# Shaping a nanobody against YjbR

How can a binder cover a surface where nonpolar side chains lie among charged ones? This site on YjbR, a protein from Sphingomonadales, sets leucines and alanines beside acidic residues and arginines, across helices and loops. Burying the nonpolar groups is generally favorable, while burying a charge without a partner is costly.

Target sequence: MKDWAAVEAFALSLPDAATGTSWRQPAVTVGGKAFVSTGREVGSFHVRSTHEEKALLIETDPATFWQTAHYANWPGLLVRYGSADPDRVKAVIARAWWDAARRAQRERFGARP

Starting nanobody: EVQLVESGGGLVQPGGSLRLSCAASGFTFSDKAMYWVRQAPGKGLEWVATISYDGDLKYYVDSVKGRFTISRDNAKKSLYLQMNSLRAEDTAVYYCARDKDFSSGGFGAGWEGLYRGQGTLVTVSS

Structure prediction before any mutation:
């Protein structure tokens, strides 16, 4: 994913995804819940993630996935643009969508990505 | 079936060089980003390097920057790691790896979210 435009385009391809804001930042939402957004960290975007999945992503691809400070108890993860593995980034975005989505939306998608 | 077979490991003195190879089969190699990961004796897995599908983007863990070079030959379905200026702390089993497909599951499983081979041992010792 080269930039926010690429992230937004992929996120909007997911069922019932819509543009919105999160904490005054551009975001993509499903059912009013943001699952990706821009943020204050230049060169990265935010994605919804569980603490367990976030830790595993950072461990296995720290060039792409990161978080600020030791106080990273947010259910979110930072993703650097320009990842060498954009397919993995797309999977992360799709899982964030799934975790934010309602049952009917998930059923149109299928199994959790 | 995705298969990755590493080779080229061995015993080398500090300051020496080795070139690791990985033969890939069972998928369209030119469509996938590839990884090198390693496991030192008694330690967990560590990410070493990543290369994009076309070879244009390369990233390295800080401890190997300037010493290791990841490369690929898509026509030969092969991944390489040129290791120069080797140090004792580079001693590990090295694995060629690929992220599992979106539809294959494994996302969120950490190291289990990667296909990897059986590894090739690199020992750096005086």
């Amino acid at each position: 994913m080269k930039d926010w435009a690429a992230v937004e385009a992929f996120a909007l391809s997911l069922p019932d995804a819509a543009t919105g804001t999160s904490w005054r930042q551009p975001a993509v939402t499903v059912g009013g819940k943001a699952f990706v957004s821009t943020g204050r960290e230049v060169g990265s975007f935010h994605v919804r993630s569980t603490h367990e999945e976030k830790a595993l992503l950072i461990e296995t691809d720290p060039a792409t996935f990161w978080q600020t400070a030791h106080y990273a108890n947010w259910p979110g993860l930072l993703v650097r643009y320009g990842s060498a593995d954009p397919d993995r980034v797309k999977a992360v975005i799709a899982r964030a969508w799934w975790d934010a989505a309602r049952r009917a939306q998930r059923e149109r998608f299928g199994a959790r990505p | 079936e995705v298969q990755l077979v590493e080779s080229g490991g061995g015993l080398v003195q500090p300051g020496g060089s080795l070139r690791l190879s990985c033969a890939a089969s069972g998928f369209t190699f030119s469509d996938k980003a590839m990884y090198w990961v390693r496991q030192a004796p008694g330690k967990g897995l560590e990410w070493v390097a990543t290369i994009s599908y076309d070879g244009d983007l390369k990233y390295y863990v800080d401890s190997v920057k300037g010493r290791f070079t990841i490369s690929r030959d898509n026509a030969k379905k092969s991944l390489y790691l040129q290791m120069n200026s080797l140090r004792a702390e580079d001693t590990a089993v090295y694995y060629c790896a690929r992220d599992k497909d979106f539809s294959s599951g494994g996302f969120g499983a950490g190291w289990e979210g990667l296909y990897r081979g059986q590894g090739t041992l690199v020992t750096v010792s005086s």

All structures and binding changes here come from a computer model's assessment of each variant's interface, not from measurement. Each trial mutates the working design, the best nanobody so far. Residues belong to the nanobody unless marked as the target's.

## Trial 1: Asp99Leu and Gly110Met

In CDR3, Asp99 forms a salt bridge with target Arg88 but lies near the like-charged target Asp85. Gly110 grazes target Leu56 and Thr60. The pair is expected to reduce affinity sharply and is dropped. No reliable binding geometry emerges; the lost bridge or crowding at 110 could be responsible.

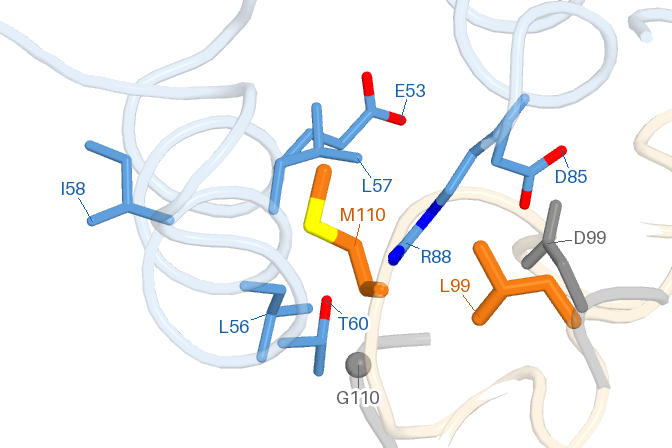
Asp99Leu and Gly110Met overlaid on the earlier pose, with old side chains gray, new ones orange, and target residues including Leu56, Asp85 and Arg88 blue. The close-ups each come from a single predicted structure, whose polar contacts are dashed; the text follows the consensus of the predictions, so the two can differ.

## Trial 2: Tyr53Gln and Leu57Tyr

Both CDR2 residues face target Ala84, which Tyr53 brushes and Leu57 rests against. These mutations are predicted to stabilize the complex greatly, and both enter the working design. Gln53 and Tyr57 make much the same contacts as their predecessors, leaving the gain unexplained.

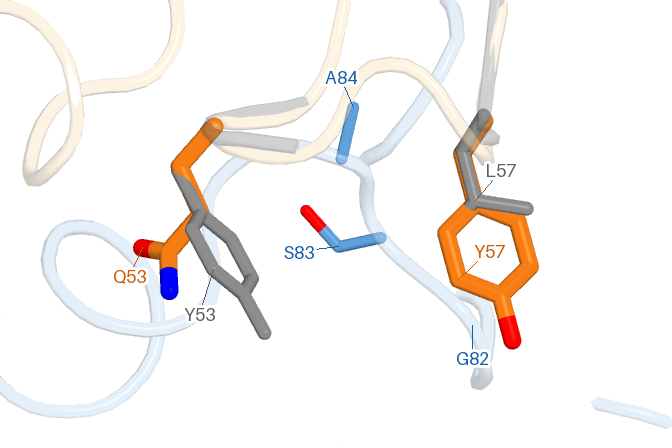
Tyr53Gln and Leu57Tyr beside target Gly82, Ser83 and Ala84.

## Trial 3: Ile51Leu and Tyr59Ile

Ile51 in CDR2 scarcely reaches target Ala84. Tyr59 lies against target Ala63 and Ala84 and hydrogen-bonds to the backbone of target Gly82. A large reduction in affinity is expected, so neither mutation stays. The variant cannot be placed with confidence, perhaps because isoleucine lacks tyrosine's ring and hydroxyl.

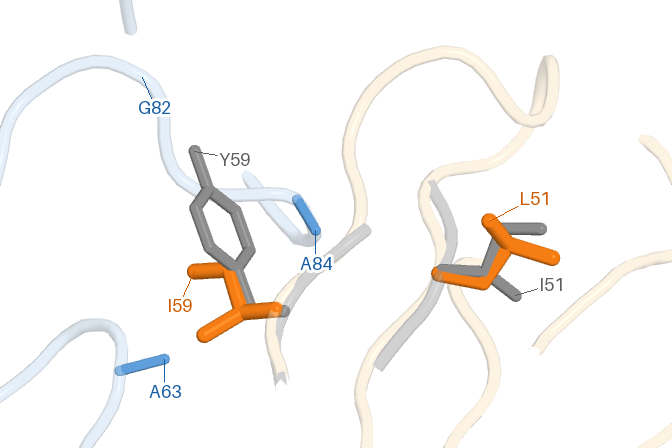
Ile51Leu and Tyr59Ile overlaid on the earlier pose, near target Ala63, Gly82 and Ala84.

## Trial 4: Ala33Gly and Phe107Leu

Ala33 in CDR1 sits against target Asp85, and Phe107 in CDR3 against target Arg95 and Pro113. Shrinking both is predicted to destabilize the complex severely, and the working design stands. The new contacts are uncertain. Glycine may remove a useful methyl group and loosen CDR1, though its effect is not isolated.

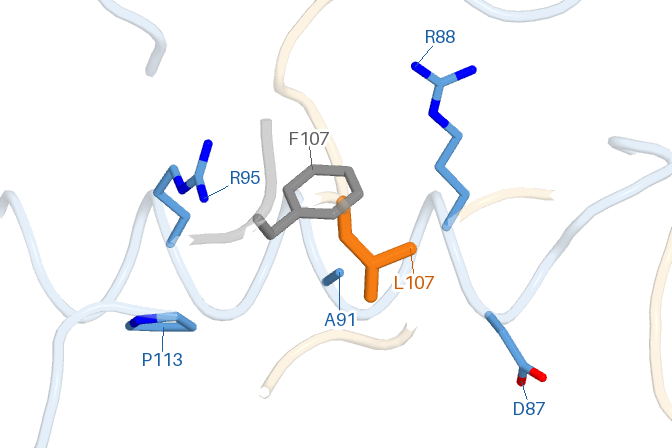
Phe107Leu overlaid on the earlier pose, near target Arg95 and Pro113.

## Trial 5: Ala109Trp and Gly110Lys

In CDR3, Ala109 packs against target Leu56, while Gly110 skims target Leu56 and Thr60. This variant is expected to reduce affinity greatly and is discarded. It has no dependable pose; two large side chains may not fit so close to the target helix.

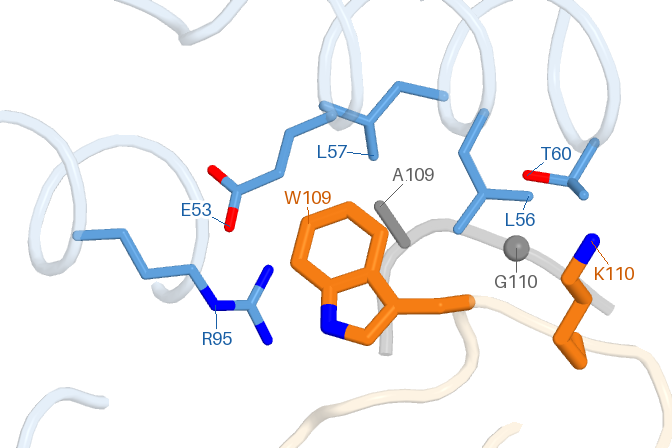
Ala109Trp and Gly110Lys with target Glu53, Leu56, Leu57 and Thr60.

## Trial 6: Phe107Gln and Trp111Asn

Phe107 contacts target Arg95 and Pro113. Trp111, also in CDR3, covers target Glu59 and Thr60 and hydrogen-bonds to that glutamate. The prediction is a strongly destabilized complex, so both aromatics stay. The variant's placement is unresolved, plausibly because small amides cannot replace the nonpolar surface of the rings.

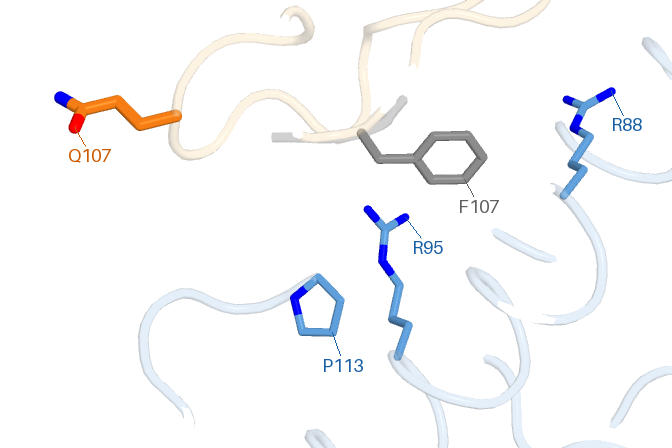
Phe107Gln overlaid on the earlier pose, near target Arg88, Arg95 and Pro113.

## Trial 7: Ser52Tyr and Phe102Ile

Ser52 in CDR2 touches target Ala84, and Phe102 in CDR3 lies on target Ala91, Ala94 and Pro113. Together the mutations are expected to reduce affinity steeply, and neither is kept. No convincing arrangement appears. Tyrosine may be too large for the serine's place.

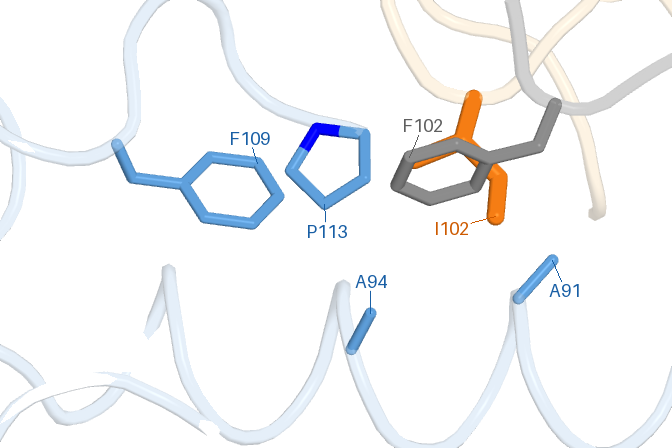
Phe102Ile among target Ala91, Ala94, Phe109 and Pro113.

## Trial 8: Asp99Trp and Phe107Gly

Asp99 still pairs with target Arg88 close to target Asp85, and Phe107 meets target Arg95 and Pro113. This combination is expected to enhance affinity and becomes the working design.

Trp99 packs against target Thr60 and Arg88, while Gly107 has no lasting contact. Elsewhere, Lys32 gains a salt bridge to target Asp87, and Phe102 trades target Pro113 for target Lys90. Added packing and relief of charge repulsion may outweigh the lost bridge at 99, or glycine may let the loop settle differently.

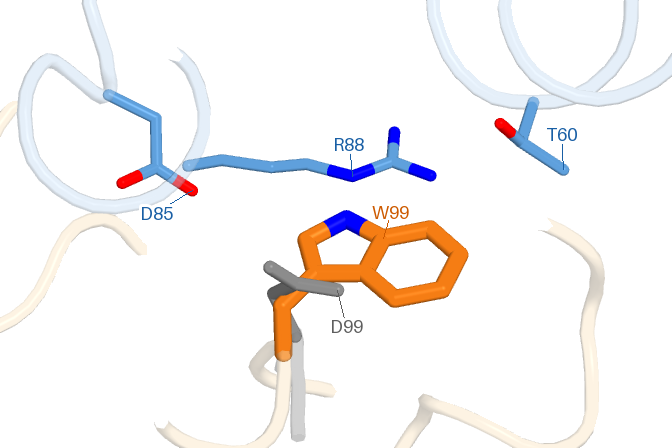
Asp99Trp beside target Thr60, Asp85 and Arg88.

## Trial 9: Trp99Asn and Phe102Val

Trp99 rests on target Thr60 and Arg88, and Phe102 on target Phe10, Lys90 and Ala91. Predicted stability is essentially unchanged, so the working design remains. Asn99 still touches target Arg88, but Val102 has no steady partner and the Lys32 salt bridge disappears. Apparently neither large ring is essential.

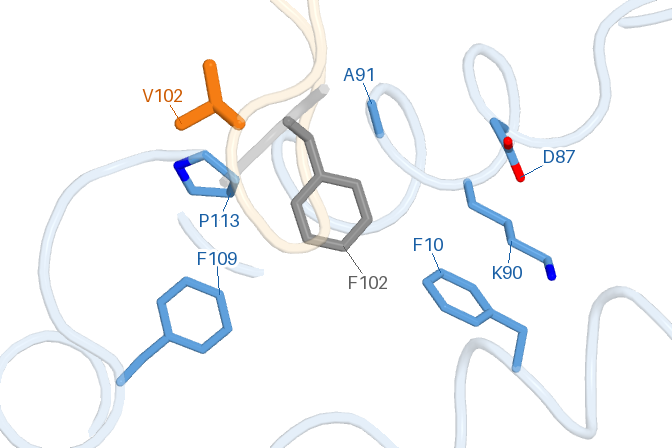
Phe102Val with target Phe10, Lys90 and Ala91.

## Trial 10: Ala33Arg and Phe102Asp

Ala33 abuts target Asp85, while Phe102 contacts target Phe10, Lys90 and Ala91. Introducing these charges is predicted to destabilize the complex greatly, and they are dropped. No trustworthy pose results. Arginine may lack room despite the nearby acid, and aspartate may suit the largely nonpolar patch poorly.

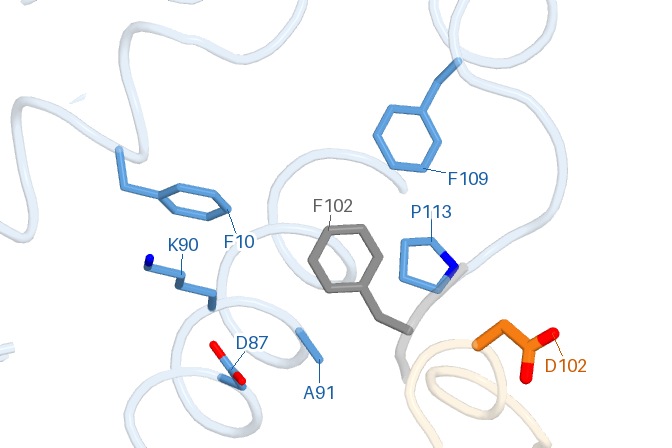
Phe102Asp overlaid on the earlier pose, near target Phe10, Lys90 and Ala91.

## Trial 11: Asp31Glu and Tyr35Trp

In CDR1, Asp31 only brushes target Asp87, whereas Tyr35 packs against and hydrogen-bonds to target Asp85. Affinity is expected to stay about level, and the pair is not adopted. Trp35 keeps the hydrogen bond and also touches target Asp61, suggesting that its ring NH can replace the hydroxyl. Phe102 gains some packing while Trp111 loses some.

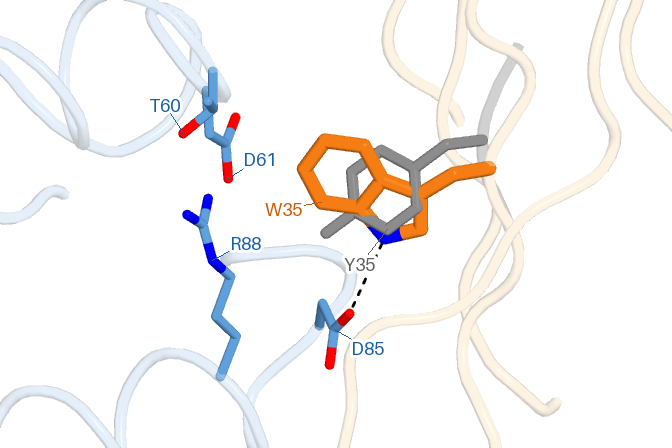
Tyr35Trp beside target Asp61, Asp85 and Arg88.

## Trial 12: Ala33Arg and Trp99Glu

Ala33 touches target Asp85, and Trp99 covers target Thr60 and Arg88. Expected affinity falls sharply, leaving the working design in place. The contacts cannot be read reliably, but arginine may crowd position 33, and glutamate may restore repulsion with target Asp85.

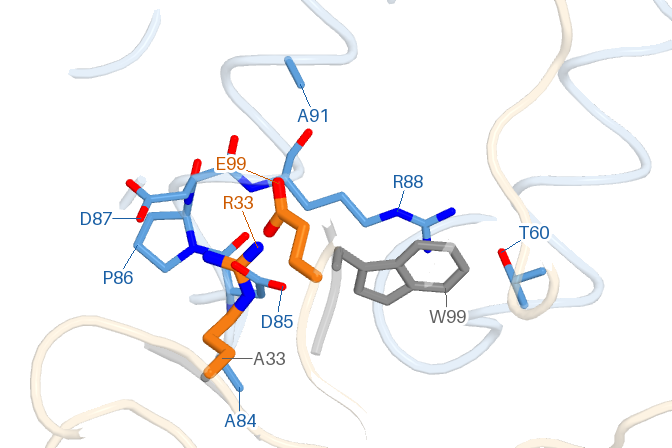
Ala33Arg and Trp99Glu overlaid on the earlier pose, near target Thr60, Asp85 and Arg88.

## Trial 13: Ala33Lys and Trp111Thr

Ala33 lies against target Asp85; Trp111 engages target Glu59 and Thr60. The mutations are predicted to destabilize the complex severely and are set aside. With no clear binding mode, likely causes include lysine's length and the loss of tryptophan's packing and hydrogen bond.

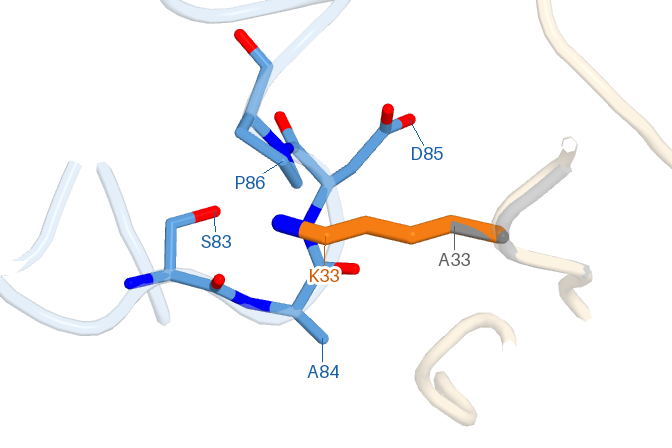
Ala33Lys overlaid on the earlier pose, near target Ala84, Asp85 and Pro86.

## Trial 14: Ser52Phe and Gly107Arg

Ser52 contacts target Ala84, while Gly107 has no regular partner. This pair is expected to reduce affinity greatly and is not retained. Phe52 meets target Ser83 and Ala84, and Arg107 reaches target Pro113. However, Ala33 shifts from target Asp85 to target Ala84, Lys32 loses its salt bridge, and framework Trp47 leaves target Ala63. Bulk at 52 may push its neighbors out of register.

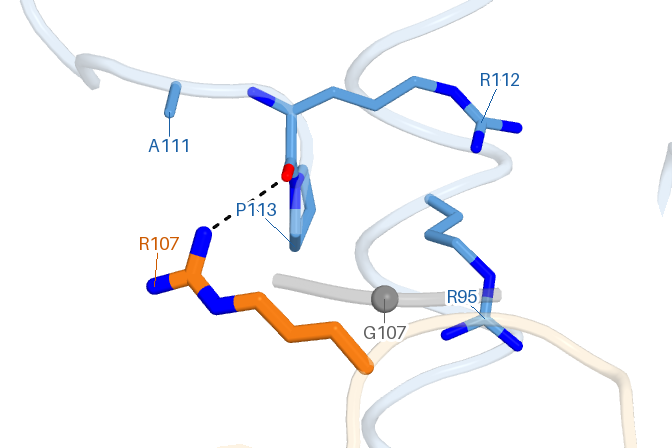
Gly107Arg near target Arg95 and Pro113, with the old binder laid onto the new pose.

## Trial 15: Ser52Ile and Tyr57Gln

Ser52 and Tyr57 both rest on target Ala84. Strong destabilization is predicted, so both residues stay as they are. Ile52 keeps that contact, but Gln57 and Tyr59 lose it. Ala33 again slides toward target Ala84, and Lys32 switches from target Asp87 to target Asp85. The recurring shift suggests crowding at 52, although removing the ring at 57 may contribute.

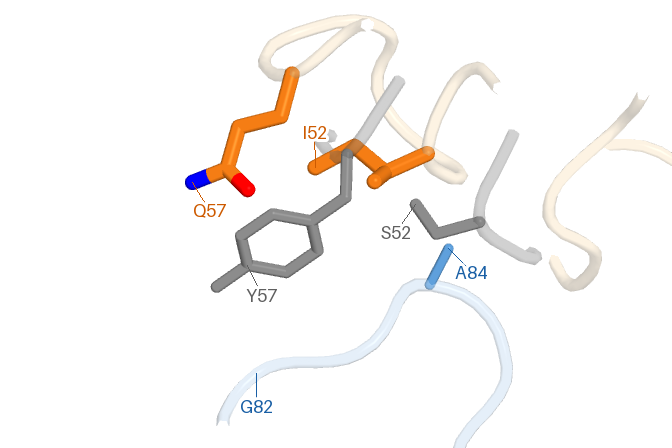
Ser52Ile and Tyr57Gln beside target Gly82 and Ala84.

## Trial 16: Phe102Leu and Ala109Gly

Phe102 meets target Phe10, Lys90 and Ala91. Ala109 nestles against target Glu53, Leu56 and Leu57, its backbone hydrogen-bonded to target Arg88. Little change in affinity is expected, and the working design holds. Leu102 retains only target Ala91, Gly109 makes glancing contacts, and Trp111 stops packing against target Glu59. The contacts do not explain why these losses are tolerated.

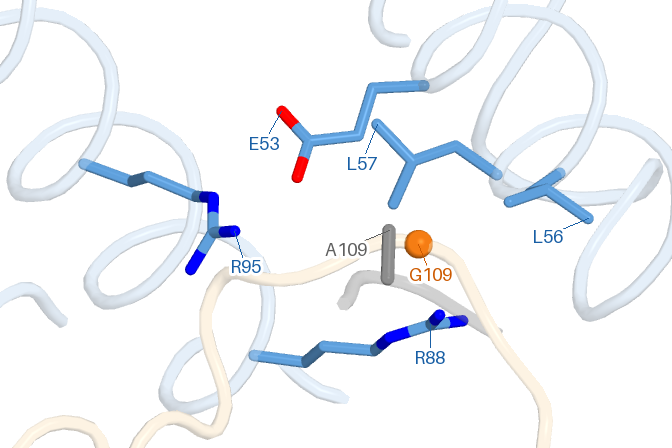
Ala109Gly with target Glu53, Leu56, Leu57 and Arg88.

## Trial 17: Trp99Tyr and Gly110Leu

Trp99 packs against target Thr60 and Arg88, and Gly110 lightly touches target Leu56 and Thr60. The pair is predicted to destabilize the complex greatly and is discarded. Tyr99 hydrogen-bonds to target Arg88, and Leu110 meets target Glu53 and Leu56, but Trp47, Tyr57 and Ala109 lose target Ala63, Ala84 and Glu53, respectively. Leucine may act as a wedge, making new contacts at the expense of existing ones.

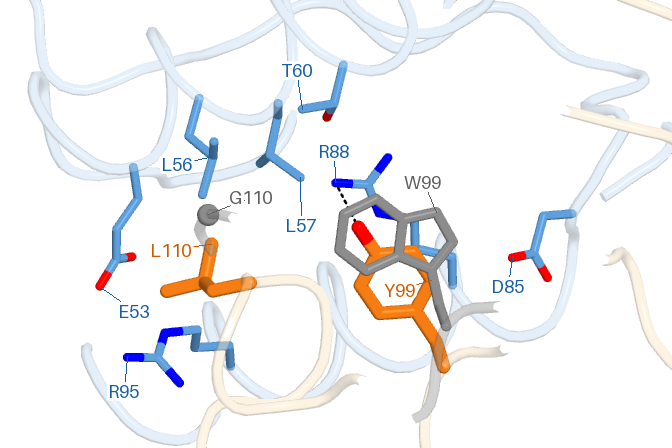
Trp99Tyr and Gly110Leu with target Glu53, Leu56, Thr60 and Arg88.

## Trial 18: Tyr35Phe and Gly110Ser

Tyr35 hydrogen-bonds to target Asp85, and Gly110 skirts target Leu56 and Thr60. These mutations are expected to reduce affinity sharply, and neither is kept. Phe35 loses steady contact, while Ser110 touches target Leu56 and the Gly108 backbone bonds to target Arg88. Depriving the aspartate of a donor is a plausible cause, though even serine may be too large at 110.

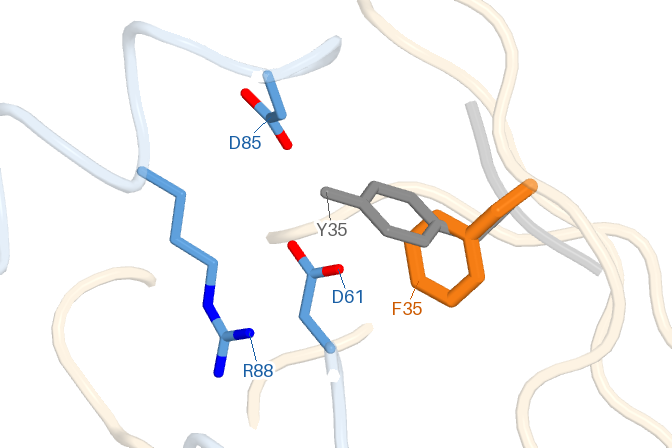
Tyr35Phe beside target Asp61, Asp85 and Arg88.

## The design with Tyr53Gln, Leu57Tyr, Asp99Trp and Phe107Gly

The best design overall comes from trial 8 and includes the mutations of trial 2. Its predicted affinity is far higher than the starting nanobody's, and its interface is modelled with confidence.

Final sequence: EVQLVESGGGLVQPGGSLRLSCAASGFTFSDKAMYWVRQAPGKGLEWVATISQDGDYKYYVDSVKGRFTISRDNAKKSLYLQMNSLRAEDTAVYYCARWKDFSSGGGGAGWEGLYRGQGTLVTVSS

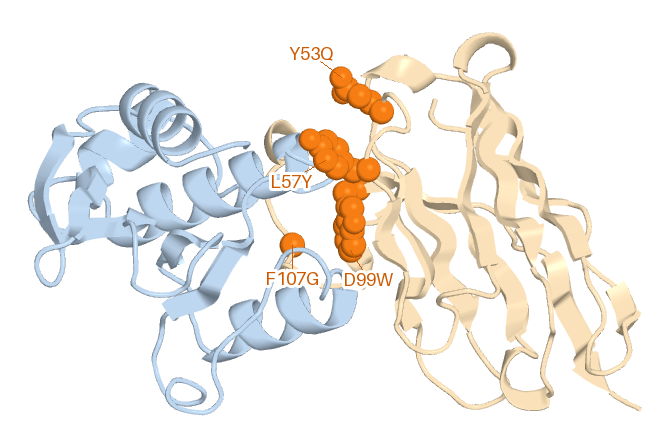
The whole final complex, with the target pale blue, the nanobody pale orange, and side chains that differ from the start as orange spheres.

## What this target wants from a binder

The predictions favor aromatic packing supported by well-placed hydrogen bonds. Along the target loop from Gly82 to Asp85, that means a ring with a donor at 35, either tyrosine or tryptophan, and tyrosines at 57 and 59, the former adopted alongside Gln53. Trp111 supplies similar chemistry to target Glu59 and Thr60. Trp47, never varied, covers target Pro62 and Ala63.

Facing target Arg88, the best-faring variants carry uncharged tryptophan or asparagine at 99, together with Gly107. Position 102 accepts phenylalanine, leucine or valine in the combinations tried, 109 accepts alanine or glycine, and the Lys32 salt bridge appears dispensable.

The predictions also favor keeping Ala33, Ser52 and Gly110, small residues where the proteins seem to approach closely. Every variant that alters one fares far worse, although the mutations always come in pairs, so individual blame remains an inference. The changes to avoid appear to be added bulk at those positions, even with a complementary charge, acidic replacements at 99 or 102, and removal of the hydrogen-bonding aromatics at 35, 59 and 111.